Reading the interface between a minibinder and a STAS domain protein

The starting design is a helical minibinder of 91 residues that rests its first two helices against its target, a STAS domain-containing protein from Marinobacter. All structures and outcomes here are computed predictions, judged at the interface rather than measured.

Target sequence: MSTEVPRAQLEAGVLSVFGAIDAHNVAPVRAEGERLVMAASGNLVVDLGGLSSAHSVILSMLLCWSRLAEKQGVSLSFTEAPDRLVSLAALSNLANWLQSRP

Starting design: HLSKEEIEEDIIFLRTLLDLGDYDNMFKFVKYILKNMVSEEAKNALKEFAKEVKKSKNIKKFKRVLKKFIKKHKKLKKQVKAAKEVLKVLN

Modelled complex:
């Protein structure tokens, strides 16, 4: 039985995130997304449709990417956020941020 | 009940908000954790986080949030006890 390794990838301005991300595996995915944001020359759409988990550590990762993008002058927007992740974001008043349009 | 993994994830999230200076949303999430406080692991994790806040300029706000929580939720014995223990860390 193979378990898909959580990952981030960038293609045509879309930063896609995949897998079941939790506290045990978030660090390499966060680092990969940071490298991709640092390499970006324009605004990025973060596609969350490939997530198979919804934990607060995912919000931490996305906030880290947004902070880095701001320093780089790159705008991040989000699409396809799972309902559970939006509900979790709402506990800290971040639901609108996660659902903002480009 | 928050699992050990969920507690770790919640503390990482709180640290991120602290680092970003998003204190209002940070305190909203602290209140969520306190209201759902049912384990010693969650209480101890929040006490350790309070030590990090103590090193910042937000001690007074955190104390106010905890005191208001204690007043508002007097019936929630475990949660109030946890909030009082966290408040002690800040003193």
């Amino acid at each position: 039985m193979s378990t898909e390794v959580p990952r981030a990838q960038l293609e045509a301005g879309v930063l896609s995130v995949f897998g079941a991300i939790d506290a045990h595996n978030v660090a390499p995915v966060r680092a990969e997304g940071e490298r991709l944001v640092m390499a970006a020359s324009g605004n990025l759409v973060v596609d969350l449709g490939g997530l198979s988990s919804a934990h607060s550590v995912i919000l931490s990762m996305l906030l880290c990417w947004s902070r880095l993008a701001e320093k780089q002058g790159v705008s991040l927007s989000f699409t396809e956020a799972p309902d559970r992740l939006v509900s979790l974001a709402a506990l800290s008043n971040l639901a609108n941020w996660l659902q903002s349009r480009p | 009940h928050l699992s050990k993994e969920e507690i770790e994830e919640d503390i990482i999230f709180l640290r991120t908000l602290l680092d970003l200076g998003d204190y209002d949303n940070m305190f909203k999430f602290v209140k969520y954790i306190l209201k759902n406080m049912v384990s010693e692991e969650a209480k101890n994790a929040l006490k350790e986080f309070a030590k990090e806040v103590k090193k910042s300029k937000n001690i007074k706000k955190f104390k106010r949030v905890l005191k208001k929580f204690i007043k508002k939720h007097k019936k929630l014995k475990k949660q109030v006890k946890a909030a009082k223990e966290v408040l002690k860390v800040l003193n």

At one end of binder helix 1, Glu5, Glu8 and Glu9 meet the target loop of Asp22, Ala23 and His24. Binder Asp10 hydrogen bonds to target Ser56, and Ile12, Phe13, Thr16 and Leu20 follow the target helix from Ser56 to Arg67. From binder helix 2, Asn25, Phe29 and Tyr32 cover target Leu91 and Ser92. Each variant is made from the working design, meaning the best so far.

1. Carrying isoleucine 12 to leucine, the binder is predicted to bind far more weakly than the working design. Ile12 rests on target Val57, whereas the variant cannot be placed reliably. The two side chains are equal in size, so branching close to the backbone may matter here.

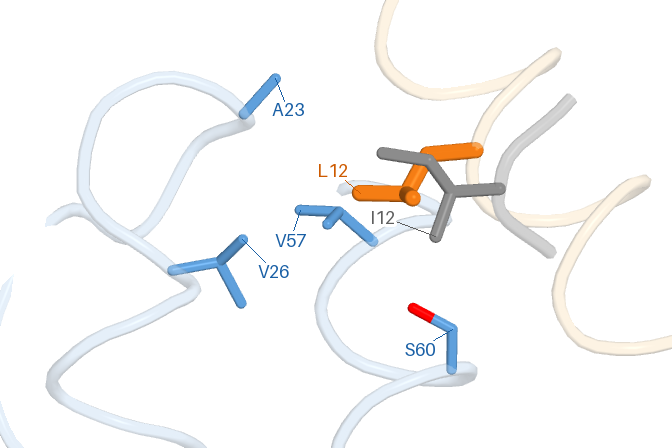
Isoleucine 12 to leucine, with the old side chain gray, the new one orange, and target Ala23, Val26, Val57 and Ser60 blue. These views use one predicted model apiece and draw its polar contacts as dashes; the text follows the consensus of the predictions, so the two can differ.

2. Modelling of leucine 20 to proline places it far below the working design. Leu20 lies against target Leu63 and Arg67, and with proline no dependable binding arrangement emerges. Proline lacks the backbone amide hydrogen a helix uses, so it probably distorts this end of helix 1.

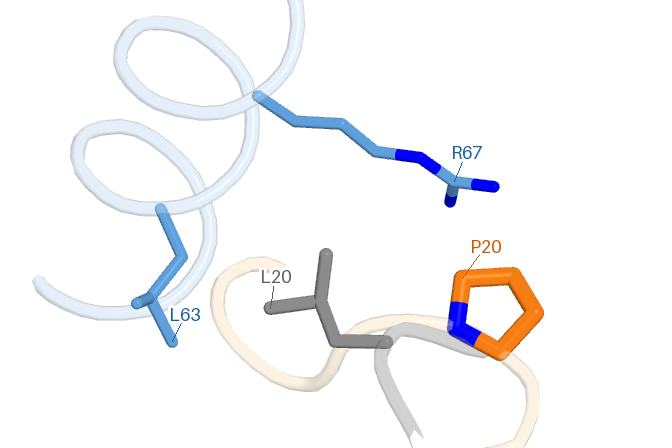
Leucine 20 to proline, overlaid on the earlier pose beside target Leu63 and Arg67.

3. The variant with phenylalanine 13 to leucine, leucine 17 to alanine and lysine 28 to aspartate is predicted to be much the weaker binder. Its position on the target is uncertain. Phe13 normally spans target Ser56, Leu59, Leu63, Ser92 and Leu94, while the other two only graze the surface. Losing the ring is the likeliest cause, though the mutations are not separated.

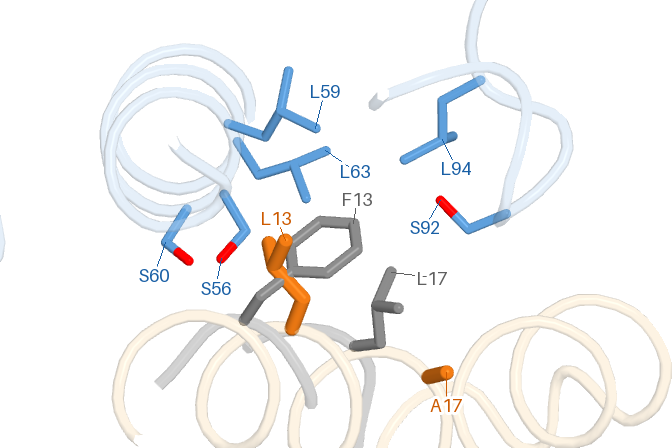
Phenylalanine 13 to leucine and leucine 17 to alanine, overlaid on the earlier pose near target Leu59, Leu63, Ser92 and Leu94.

4. After glutamate 9 to asparagine, the binder shows a large gain in predicted affinity. Glu9 holds its negative charge close to target Asp22. The shorter Asn9 leaves that contact but keeps the hydrogen bond to the backbone of target Ala23, and binder Glu6 and Glu8 gain bonds to target His55 and His24. Withdrawing a long acidic side chain plausibly relieves repulsion. This becomes the working design.

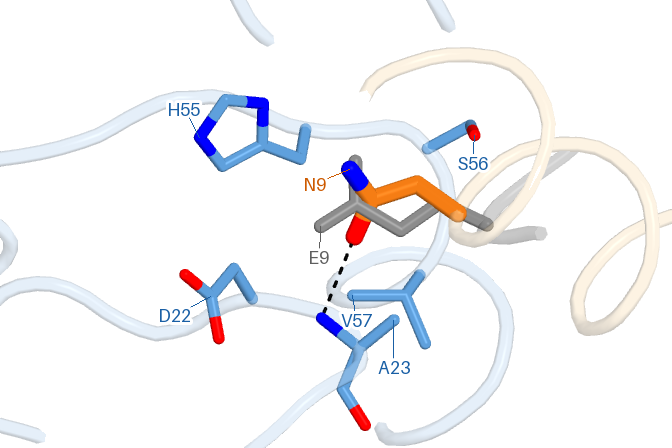
Glutamate 9 to asparagine, with target Asp22, Ala23, His55, Ser56 and Val57.

5. Carrying leucine 20 to phenylalanine, the binder is improved in predicted binding. The ring keeps target Leu63 and Arg67 and also reaches Cys64, although binder Glu6 loses its bond to target His55. The broader nonpolar contact may help in this setting, without the ring being essential. The mutation is carried forward.

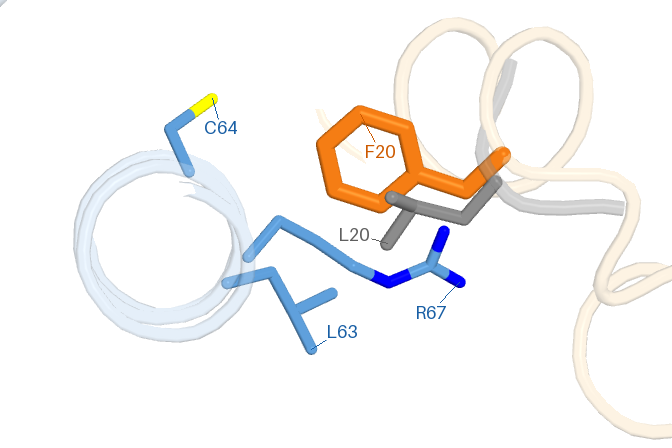
Leucine 20 to phenylalanine, with target Leu63, Cys64 and Arg67.

6. Modelling of glutamate 52 to aspartate places it about level with the working design. Neither side chain makes lasting contact with the target from this site in helix 3, and the charge is conserved. Glu52 stays.

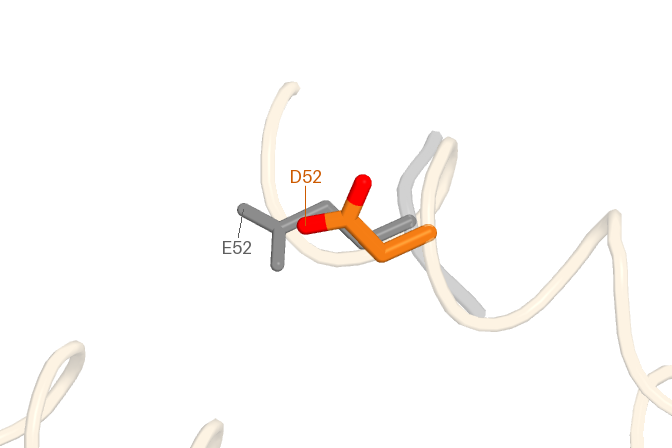
Glutamate 52 to aspartate, with no target residue near enough to draw.

7. The variant with glutamate 8 to lysine, aspartate 22 to leucine and lysine 28 to alanine is predicted to be the stronger binder. Binder Leu22, in a loop, now reaches target Leu63, and Ala28 settles against target Ser92. Position 8 gives up its hydrogen bond to target His24, but binder Glu5 forms one, and Glu6 regains target His55. Added nonpolar contact may explain the gain, but no single mutation can be credited. All three enter the working design.

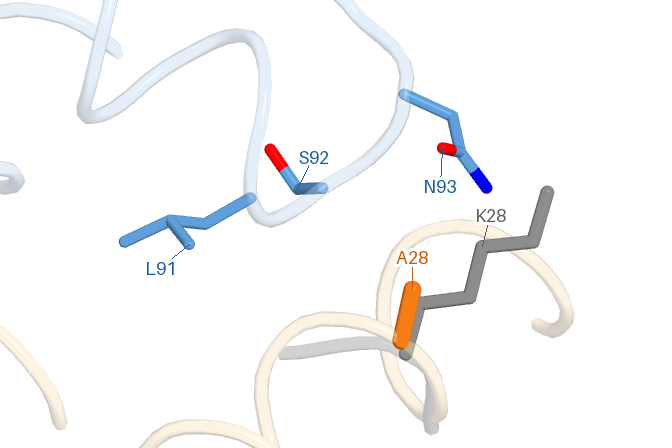
Lysine 28 to alanine, with target Leu91, Ser92 and Asn93.

8. After isoleucine 12 to valine, leucine 17 to tyrosine and phenylalanine 20 to leucine, the binder shows a large loss in predicted affinity. Val12 loses target Ala23, and Leu20 keeps only target Arg67. Tyr17 moves onto target Leu63, Ser92 and Leu94, while binder Phe13 loses the last two. The tyrosine may be crowding out Phe13, despite making its own hydrogen bond to Ser92.

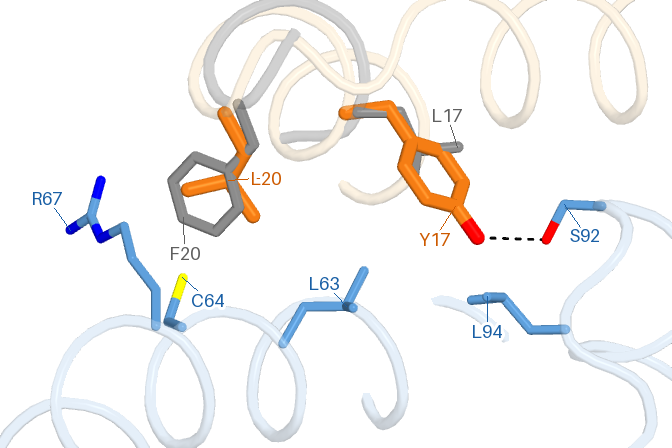
Phenylalanine 20 to leucine and leucine 17 to tyrosine, with target Leu63, Arg67, Ser92 and Leu94.

9. Carrying glutamate 41 to aspartate, lysine 61 to serine and arginine 64 to lysine, the binder is greatly impaired in predicted binding. These sites in helices 3 and 4 have no stable contact with the target before or after. The contacts do not explain this result.

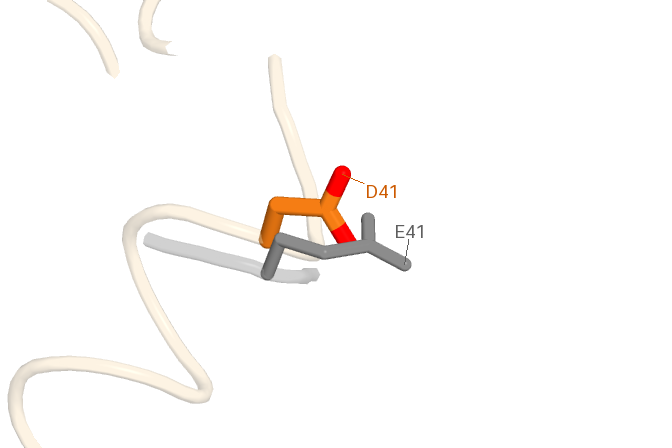
Glutamate 41 to aspartate, with the old binder overlaid on the new pose and no target residue nearby.

10. Modelling of glutamate 40 to aspartate places it roughly level with the working design. One acid replaces another in helix 3, and neither engages the target. The mutation is not kept.

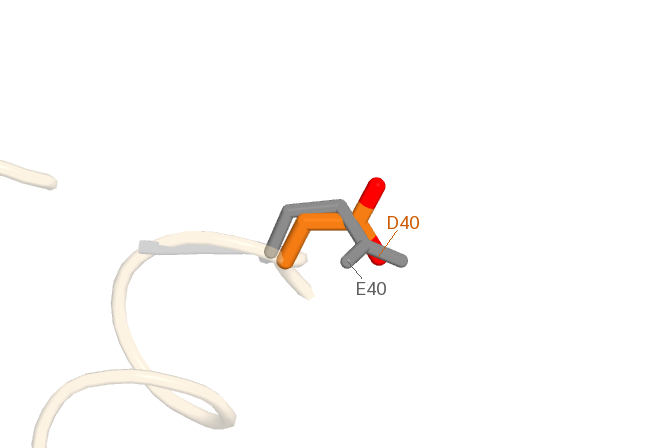
Glutamate 40 to aspartate, with no target residue in range.

11. The asparagine 9 to aspartate variant is predicted to be neither clearly stronger nor weaker. Asp9 keeps the bond to the backbone of target Ala23, though binder Glu5 and Glu6 lose their bonds to the target histidines. The charge returns without reaching target Asp22, which suggests that glutamate's length was central to its cost. Asn9 stays.

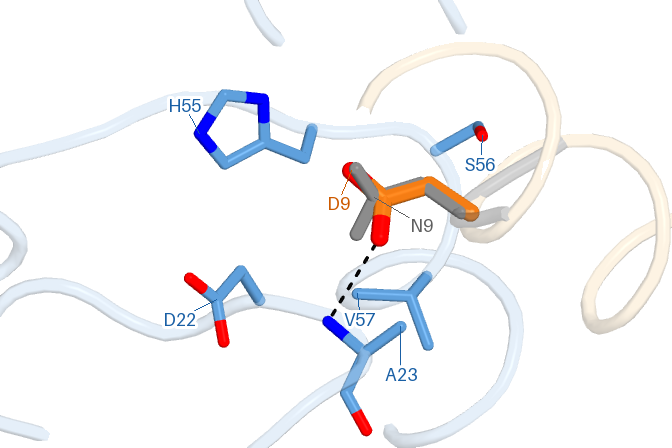
Asparagine 9 to aspartate, with target Asp22, Ala23, His55, Ser56 and Val57.

12. After phenylalanine 29 to tyrosine, predicted affinity is on a par with the working design. Either ring lies against target Ser56, Leu91 and Ser92, and the added hydroxyl finds no hydrogen bond on the target. Phe29 is retained.

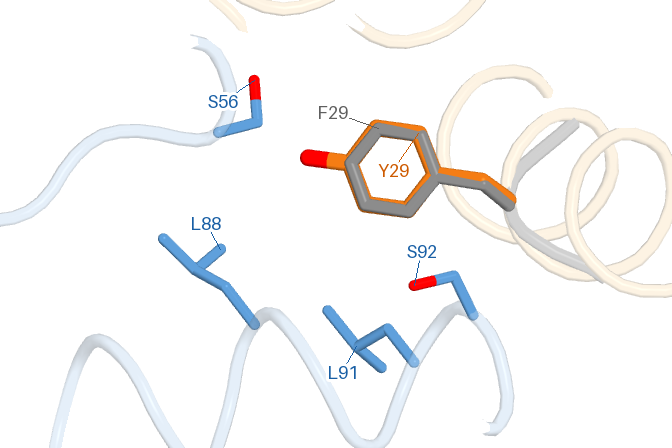
Phenylalanine 29 to tyrosine, with target Ser56, Leu88, Leu91 and Ser92.

13. Carrying aspartate 10 to leucine, phenylalanine 13 to alanine and threonine 16 to tyrosine, the binder is severely impaired in predicted binding. Leu10 cannot make the side-chain hydrogen bond to target Ser56, and Ala13 touches only that serine. Tyr16 loses threonine's bond to target Ser60 and extends to target Val26 and Arg30. The binder shifts, bringing its Glu5 near the like-charged target Asp22. Hollowing out the centre while adding bulk beside it probably spoils the fit.

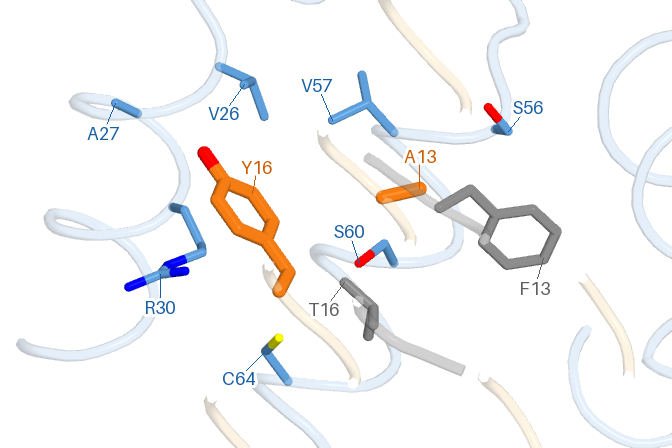
Threonine 16 to tyrosine and phenylalanine 13 to alanine, with target Val26, Arg30, Ser56 and Ser60.

14. Modelling of phenylalanine 20 to leucine places it about level with the working design. Leu20 holds target Leu63 and Arg67 but gives up Cys64 and a backbone hydrogen bond to Arg67. The ring's advantage in variant 5 has faded, perhaps because binder Leu22 now also covers target Leu63. Phe20 stays.

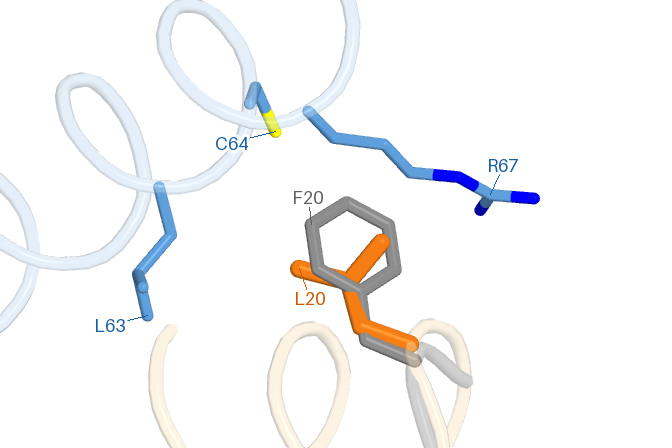
Phenylalanine 20 to leucine, with target Leu63, Cys64 and Arg67.

15. The isoleucine 12 to valine variant is expected to bind about as well as the working design, which keeps Ile12. Valine loses target Ala23 but holds Val57, and it shares the early branch that leucine lacks. Since Val12 and Leu20 are each tolerated alone, the loss in variant 8 points to Tyr17 or to the combination.

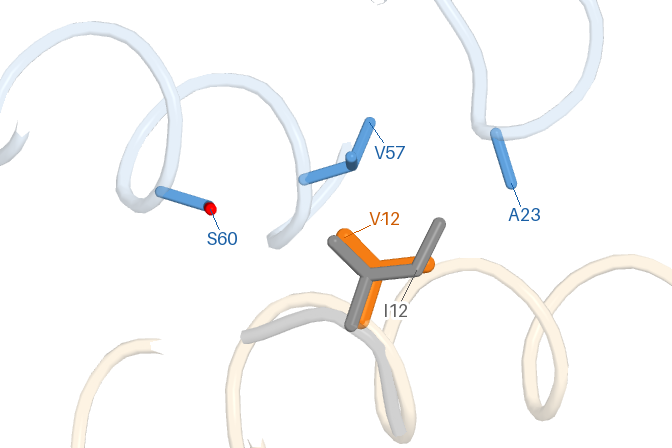
Isoleucine 12 to valine, with target Ala23, Val57 and Ser60.

16. After glutamate 6 to histidine, asparagine 9 to histidine and asparagine 25 to phenylalanine, the binder shows a loss in predicted affinity. His6 only brushes target His55, and the larger His9 returns to target Asp22. Phe25 contacts target Asn93 and Leu94 but forfeits the bond to the backbone of Ser92, and binder Glu5 releases target His24. The lost hydrogen bonds plausibly outweigh the new packing.

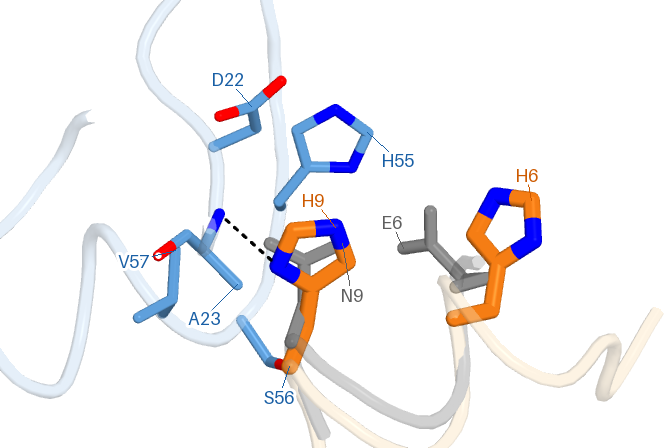
Asparagine 9 to histidine and glutamate 6 to histidine, with target Asp22, Ala23 and His55.

The best design overall is variant 7, which carries Lys8, Asn9, Phe20, Leu22 and Ala28. It is predicted to bind far better than the start, and its interface is modelled with confidence.

Final design: HLSKEEIKNDIIFLRTLLDFGLYDNMFAFVKYILKNMVSEEAKNALKEFAKEVKKSKNIKKFKRVLKKFIKKHKKLKKQVKAAKEVLKVLN

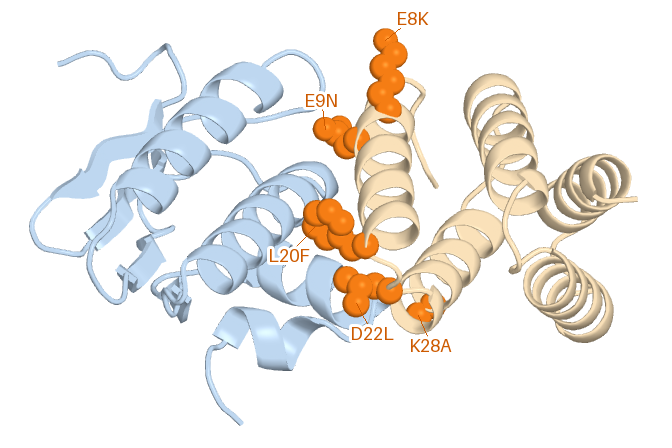
The final complex, with the target pale blue, the binder pale orange, and side chains that differ from the start as orange spheres.

For this target, the predictions favor a nonpolar centre. Binder Phe13 bridges target Leu59, Leu63 and Leu94, flanked by isoleucine or valine at 12 and phenylalanine or, in the final setting, leucine at 20. Binder Leu22 and Ala28 extend this surface, and phenylalanine or tyrosine at 29 covers target Leu91.

Around that centre, they favor short polar side chains: asparagine or aspartate at 9 for the backbone of target Ala23, with Asp10, Thr16 and Asn25 bonding to target Ser56, Ser60 and Ser92. They disfavor glutamate at 9, leucine at 12 and proline at 20. On the less direct evidence of combined mutations, they also argue against shrinking Phe13, placing bulky rings at 16 or 17, and giving up the hydrogen bonds at the rim.